Reading a minibinder interface on a Gcp-like protein

A phenylalanine near the end of a helix is the landmark of this site on the target, a Gcp-like domain-containing protein from Candidatus Berkelbacteria. Several side chains of the starting design, a helical minibinder of 79 residues, gather around it. All structures and binding outcomes here are computed, and none is measured.

Target sequence: MKAKIIINTCENPATIKYCKNGELVSLISWDQKKDKADSLILKIDRLLRTKHLTPADVDFEIDEFCPSGSYTGHRIGVSVVNAINFSFGHKKRFSARYGMEPKITKKSSNYRS

Starting binder: NYSNYYGLSEEEQRTVRRLKRISKNLLALLRAATIAFIDGELEQHADELSPEEIRELREYRAYLLERLRRTAPELYPYF

Each trial substitutes binder residues in the parent, the best design up to that point, and is judged against it. Target residues are marked as such, and all others are the binder's.

1. Q: Tyr5 rests on target Arg93, and Glu56 hydrogen-bonds to target Thr72. Does pairing Tyr5 to Pro with Glu56 to Leu help or hurt? A: It helps greatly in the prediction, and both substitutions enter the parent. Pro5 only grazes target Arg93, while Leu56 lies against target Thr72, Arg75 and Ile76. Leucine plausibly suits the nonpolar parts of these side chains, though neither substitution is tested alone.

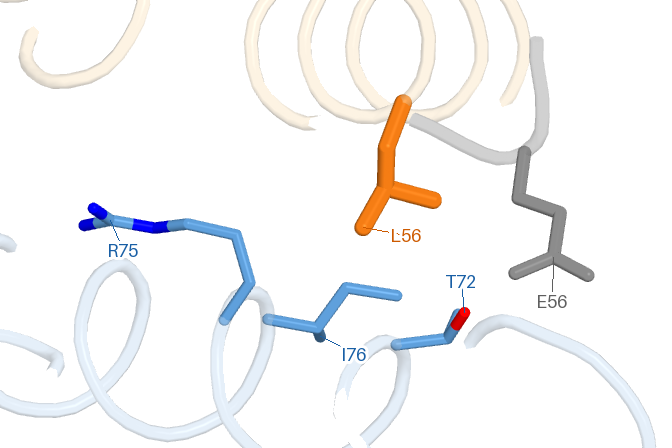
Glu56 to Leu beside target Thr72, Arg75 and Ile76, with the old side chain gray, the new one orange and target residues blue. These views use one predicted model apiece and draw its polar contacts as dashes; the text follows the consensus of the predictions, so the two can differ.

2. Q: Glu53 now makes a salt bridge with target Arg75 and a hydrogen bond to target Tyr98. Give a verdict on Glu53 to Ser: is predicted binding tighter, looser or the same? A: Much looser, so the parent stays. Ser53 merely brushes target Tyr71 and Thr72. Short and uncharged, it probably cannot replace either interaction.

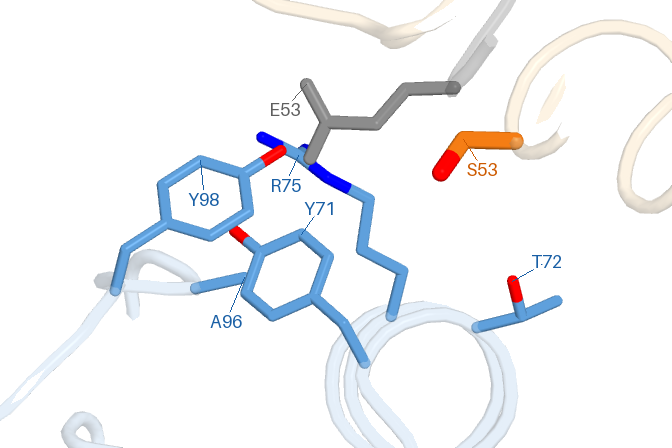
Glu53 to Ser, with target Thr72, Arg75 and Tyr98.

3. Q: Leu27 touches target Ile41, Leu42 and Asp45, while Arg31 pairs with target Asp38 and touches target Ile41. How do Leu27 to Arg and Arg31 to Tyr affect recognition? A: Predicted recognition suffers badly, and both are dropped. Arg27 pairs with target Asp45 but leaves target Ile41 and nears the like charge of target Arg49. Tyr31 keeps only target Ile41. Lost packing and repulsion may outweigh the new salt bridge.

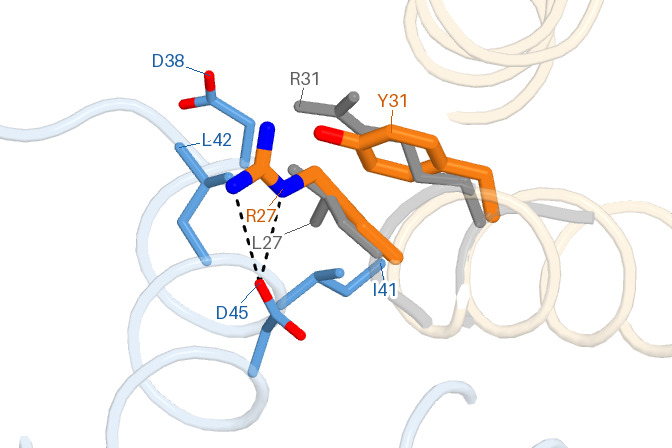
Leu27 to Arg and Arg31 to Tyr, with target Asp38, Ile41, Leu42 and Asp45.

4. Q: Does Arg31 to Tyr alone, at the site by target Asp38 and Ile41, help or hurt? A: Neither, by the model, and Arg31 stays. Tyr31 gives up the salt bridge but still leans on target Ile41. That charge pair seems dispensable, which points to Arg27 as the main problem in trial 3.

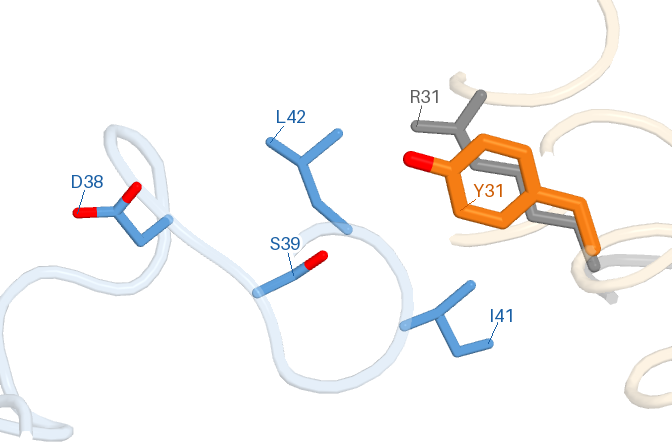
Arg31 to Tyr, with target Asp38, Ile41 and Leu42.

5. Q: Leu49 grazes target Arg75, and Glu53 links to target Arg75 and Tyr98. With Leu49 to Phe and Glu53 to Ile, is modelled binding tighter, looser or the same? A: Much looser, and neither is kept. Both new side chains meet target Arg75, but the salt bridge and hydrogen bond vanish. As with serine, losing the carboxylate is a likely cause.

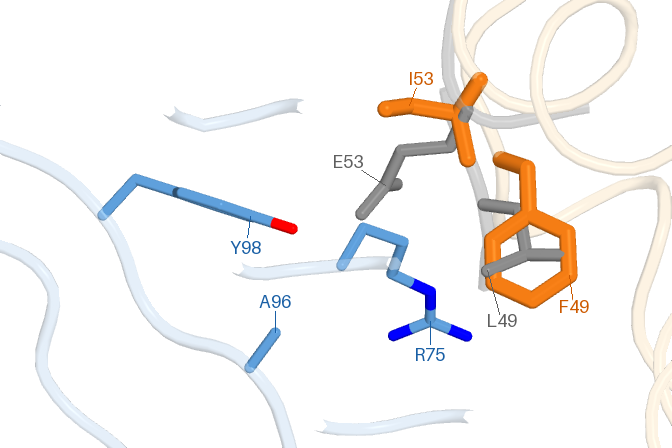
Leu49 to Phe and Glu53 to Ile, with target Arg75, Ala96 and Tyr98.

6. Q: Leu8 touches target Phe86, and Leu27 touches target Ile41, Leu42 and Asp45. What do Leu8 to Lys and Leu27 to Phe do to recognition? A: Predicted recognition suffers greatly, and the parent stands. The binder cannot be placed reliably, so no contacts explain the result or single out either substitution.

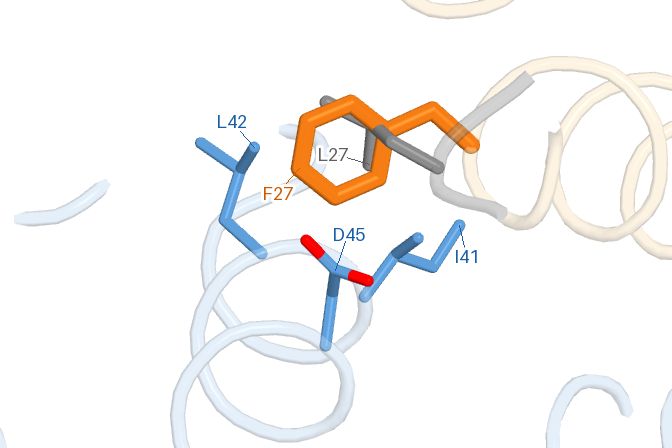
Leu27 to Phe, with target Ile41, Leu42 and Asp45.

7. Q: Does Arg31 to Ser, again beside target Asp38 and Ile41, help or hurt? A: It hurts badly in the prediction and is discarded. No trustworthy complex emerges. Since tyrosine is tolerated, one inference is that this position needs bulk more than charge.

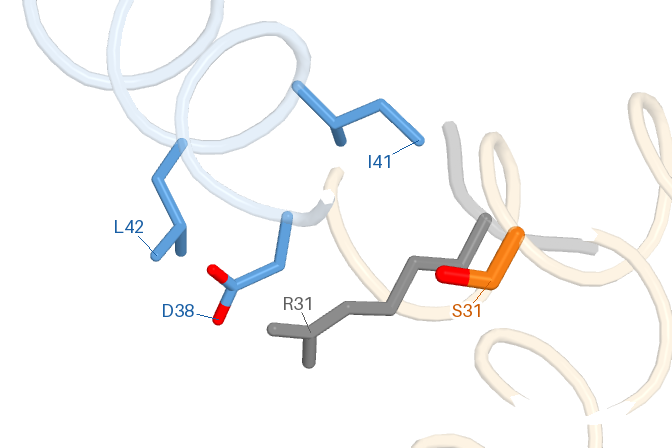
Arg31 to Ser, with target Asp38, Ile41 and Leu42.

8. Q: Glu41 pairs with target Arg75 and hydrogen-bonds to target Ser79, while Tyr63 covers target Ala37 and Asp38. What is the verdict on Glu41 to Gln with Tyr63 to Arg? A: Much looser predicted binding, so both are dropped. Gln41 only skims target Arg75, and Arg63 only skims target Lys36. Arg67 gains a salt bridge to target Asp38, apparently too little to offset the losses.

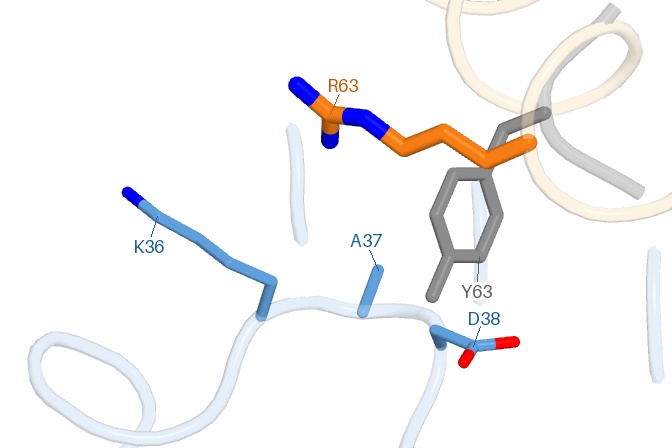
Tyr63 to Arg, with target Lys36, Ala37 and Asp38.

9. Q: Leu27 sits by target Ile41, Leu42 and Asp45, and Phe37 by target Asn82 and Ala83. Could you explain the effect of Leu27 to Ser with Phe37 to Leu? A: Modelled recognition suffers greatly, and neither is kept. Ser27 hydrogen-bonds to target Asp45, Leu37 keeps the old neighbours, and the binder moves. The new bonds may be a poor trade for nonpolar contact, though the smaller Leu37 could also matter.

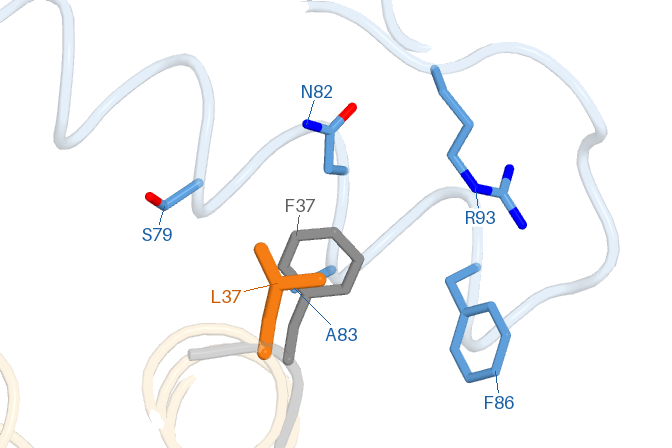
Phe37 to Leu, with target Asn82, Ala83 and Phe86.

10. Q: Leu30 nestles against target Ile41, Asp45 and Ile84. Does Leu30 to Met help or hurt? A: Neither, in the prediction, so Leu30 remains. Met30 also reaches target Ile44, Leu48, Pro55 and Phe88, while Leu26 loses target Leu48. This hydrophobic hollow seems to accept either side chain, and wider contact brings no clear gain.

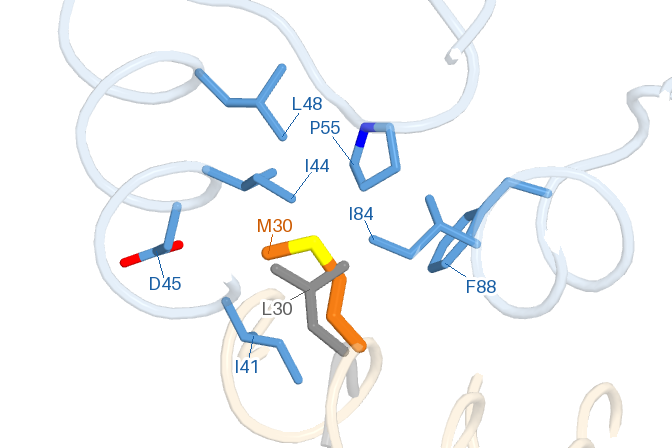
Leu30 to Met among target Ile41, Ile44, Leu48, Ile84 and Phe88.

11. Q: Leu27 and Arg31 together cover target Asp38, Ile41, Leu42 and Asp45. With Leu27 to Ala and Arg31 to Lys, is predicted binding tighter, looser or the same? A: Much looser, and the parent stays. Lys31 preserves the salt bridge and packing, whereas Ala27 reaches only target Asp45. The lost leucine is the likelier cause.

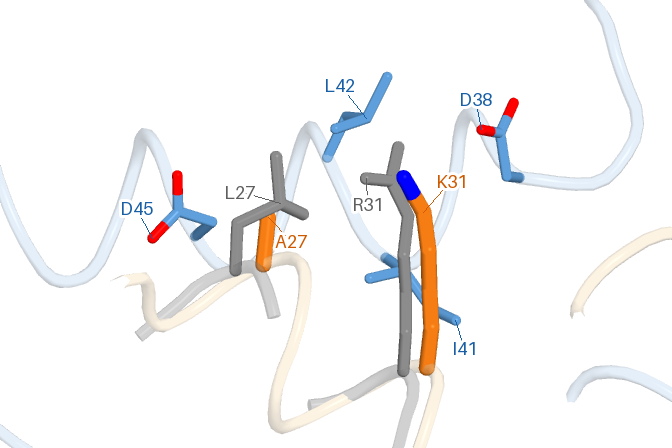
Leu27 to Ala and Arg31 to Lys, with target Asp38, Ile41, Leu42 and Asp45.

12. Q: I wonder how Leu27 to Ile alone affects recognition at target Ile41, Leu42 and Asp45. A: Predicted recognition suffers badly, so Leu27 stays. Ile27 loses target Ile41, and the binder settles differently. The two side chains are isomers, which suggests that shape matters here as well as hydrophobicity.

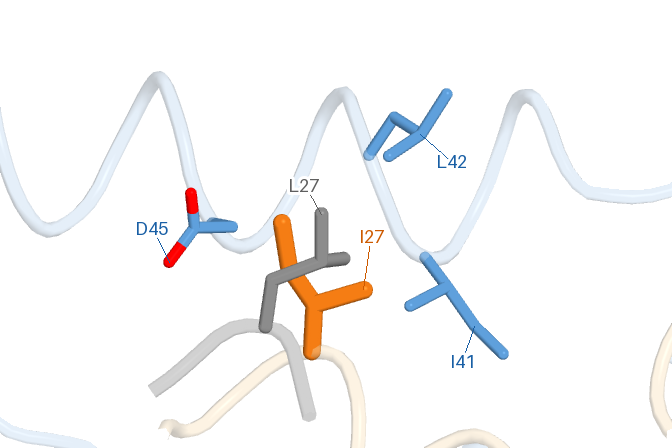
Leu27 to Ile, with target Ile41, Leu42 and Asp45.

13. Q: Thr15 has no lasting target contact, and Tyr60 touches target Ile76 and Val80. Does combining Thr15 to Lys with Tyr60 to Phe help or hurt? A: It helps in the prediction, and both join the parent. Lys15 also stays clear of the target, while Phe60 keeps the old contacts and adds target Ala37 and Asp38. A ring without a hydroxyl may fit this largely nonpolar patch better, but Lys15 could contribute indirectly.

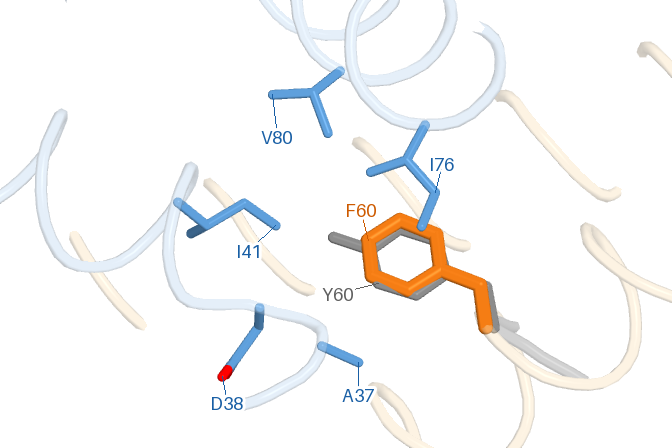
Tyr60 to Phe, with target Ala37, Asp38, Ile76 and Val80.

14. Q: Glu53 holds target Arg75 and Tyr98, and Phe60 spans target Ala37, Asp38, Ile76 and Val80. What is the verdict on Glu53 to Tyr with Phe60 to Leu? A: Much looser modelled binding, and both are dropped. The binder shifts, Tyr53 touches target Arg75 and hydrogen-bonds to target Ser79, and Leu60 retains only target Ala37. Losing either the charge or the ring could be responsible.

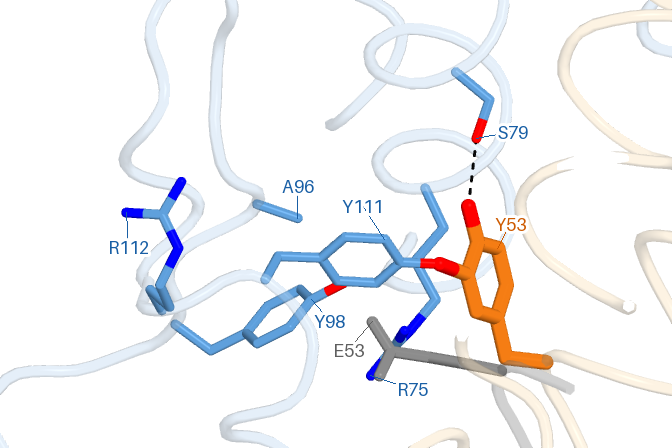
Glu53 to Tyr, with target Arg75, Ser79 and Tyr98.

15. Q: Neither Asn1 nor Asn4 touches the target consistently. How do Asn1 to Thr and Asn4 to Ala affect recognition? A: Predicted recognition looks essentially the same, and the parent stands. The new residues also stay off the target, which probably explains the indifference.

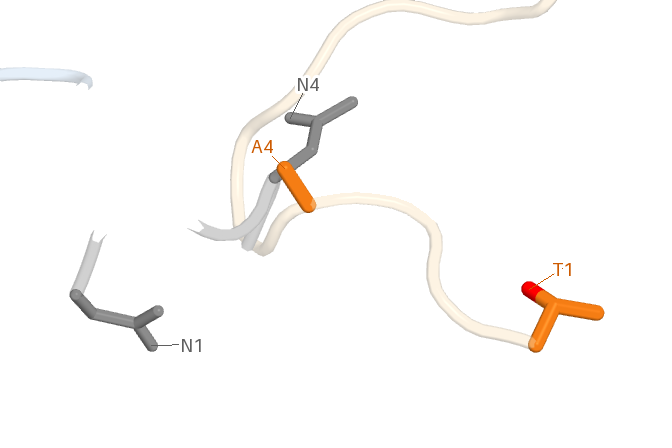
Asn1 to Thr and Asn4 to Ala, with the old binder laid onto the new pose and no target residue near enough to draw.

16. Q: Tyr6, in the binder's opening loop, only grazes target Arg93. Does Tyr6 to Phe help or hurt? A: It helps in the prediction, and Phe6 enters the parent. The ring tucks among target Asn82, Asn85, Phe86, Lys91, Lys92 and Arg93, and Gln13 gains a hydrogen bond to the backbone of target Phe86. Shedding the hydroxyl probably makes the ring easier to bury.

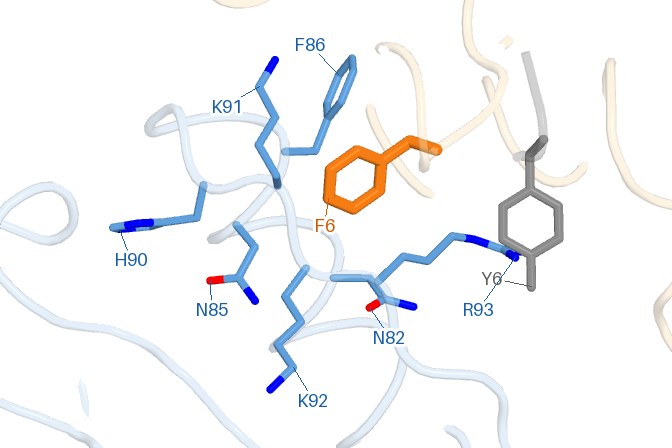
Tyr6 to Phe, with target Asn82, Asn85, Phe86 and Arg93, and the old binder laid onto the new pose.

17. Q: Leu56 lies on target Thr72, Arg75 and Ile76, while Tyr63 touches target Ala37 and hydrogen-bonds to target Asp38. With Leu56 to Arg and Tyr63 to Arg, is predicted binding tighter, looser or the same? A: Much looser, so neither is kept. Arg56 retains only target Thr72, and Arg63 approaches the like charge of target Lys36. Both plausibly trade packing for positive charge in an already positive neighbourhood.

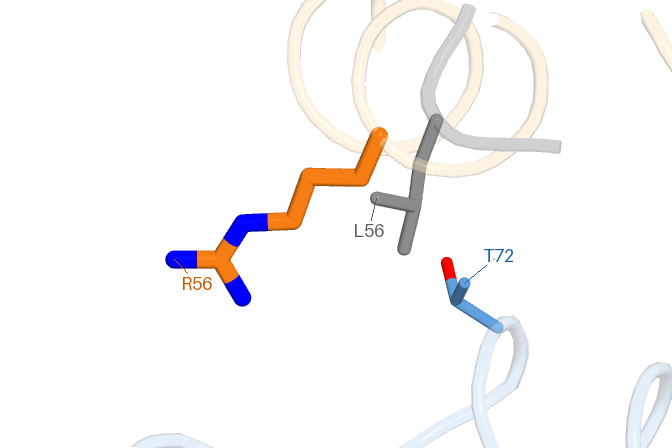
Leu56 to Arg, with target Thr72 and the old binder laid onto the new pose.

18. Q: Glu48 forms a salt bridge with target Arg93, and Leu57 brushes target Arg75 and Ser79. What do Glu48 to Ile and Leu57 to Phe do to recognition? A: Modelled recognition suffers greatly, and the parent stays. Ile48 has no lasting target contact, Phe57 meets target Arg75, and Phe6 loses target Asn82. The broken salt bridge may be responsible, as may the bulkier ring.

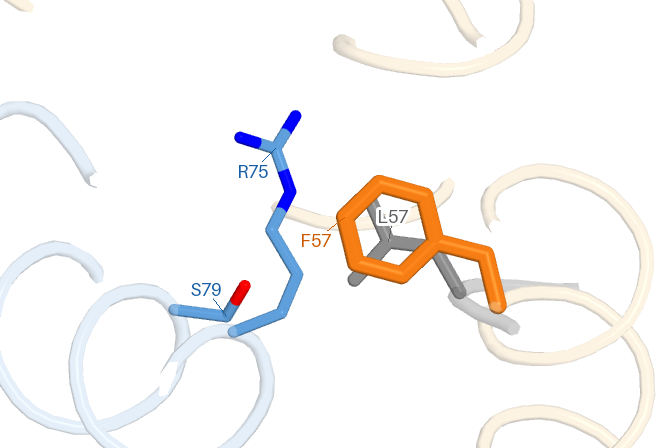
Leu57 to Phe, with target Arg75 and Ser79.

19. Q: Phe6 fills the niche by target Phe86 and Arg93, and Phe60 rests on target Ala37, Ile76 and Val80. Does pairing Phe6 to Ile with Phe60 to Lys help or hurt? A: It hurts badly in the prediction, and both are dropped. The binder moves, Ile6 falls away from the target, and Lys60 exchanges target Val80 for Thr72. Both sites may prefer a flat nonpolar ring, though their effects cannot be separated here.

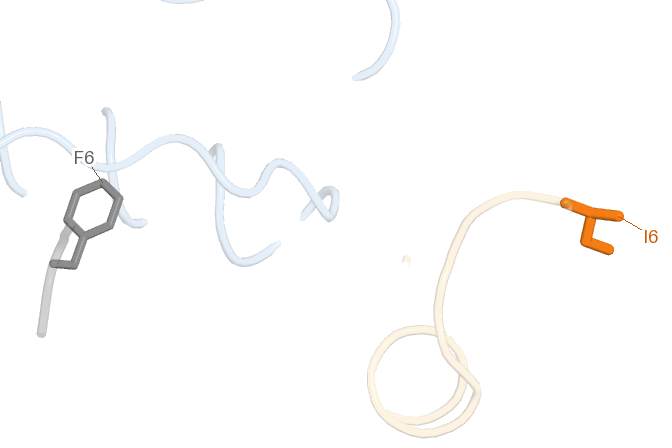
Phe6 to Ile, with the old binder laid onto the new pose and no target residue near enough to draw.

The best design comes from trial 16 and carries Pro5, Phe6, Lys15, Leu56 and Phe60. It is predicted to bind far better than the start, with a confidently modelled interface.

Final binder: NYSNPFGLSEEEQRKVRRLKRISKNLLALLRAATIAFIDGELEQHADELSPEEIRLLREFRAYLLERLRRTAPELYPYF

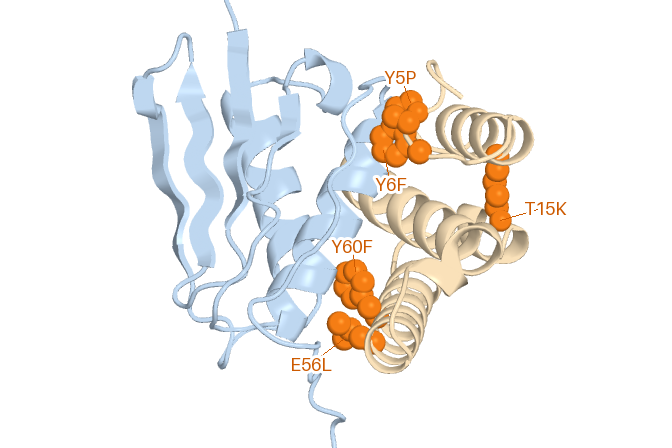
The final complex, with the target pale blue, the binder pale orange and side chains that differ from the start as orange spheres.

What does this target want from a binder? The predictions favor well-fitted nonpolar side chains: Phe6 beside target Phe86, Leu27 by target Leu42 and Asp45, and leucine or methionine at binder position 30 against target Ile41 and Ile84. They also favor Leu56 and Phe60 over target Ile76, although each arrives with a second substitution. Binder position 31 seems to need a large side chain, with arginine or tyrosine serving.

Among polar contacts, the predictions favor Glu53 facing target Arg75 and Tyr98. On weaker evidence from paired substitutions, they favor keeping Glu41 and Glu48, both finally paired with target Arg93, and Tyr63 by target Asp38. They disfavor replacing Leu27, even with isoleucine, shrinking Arg31 to serine or removing the acid at binder position 53, and they suggest keeping new positive charges away from target Lys36, Arg49 and Arg75.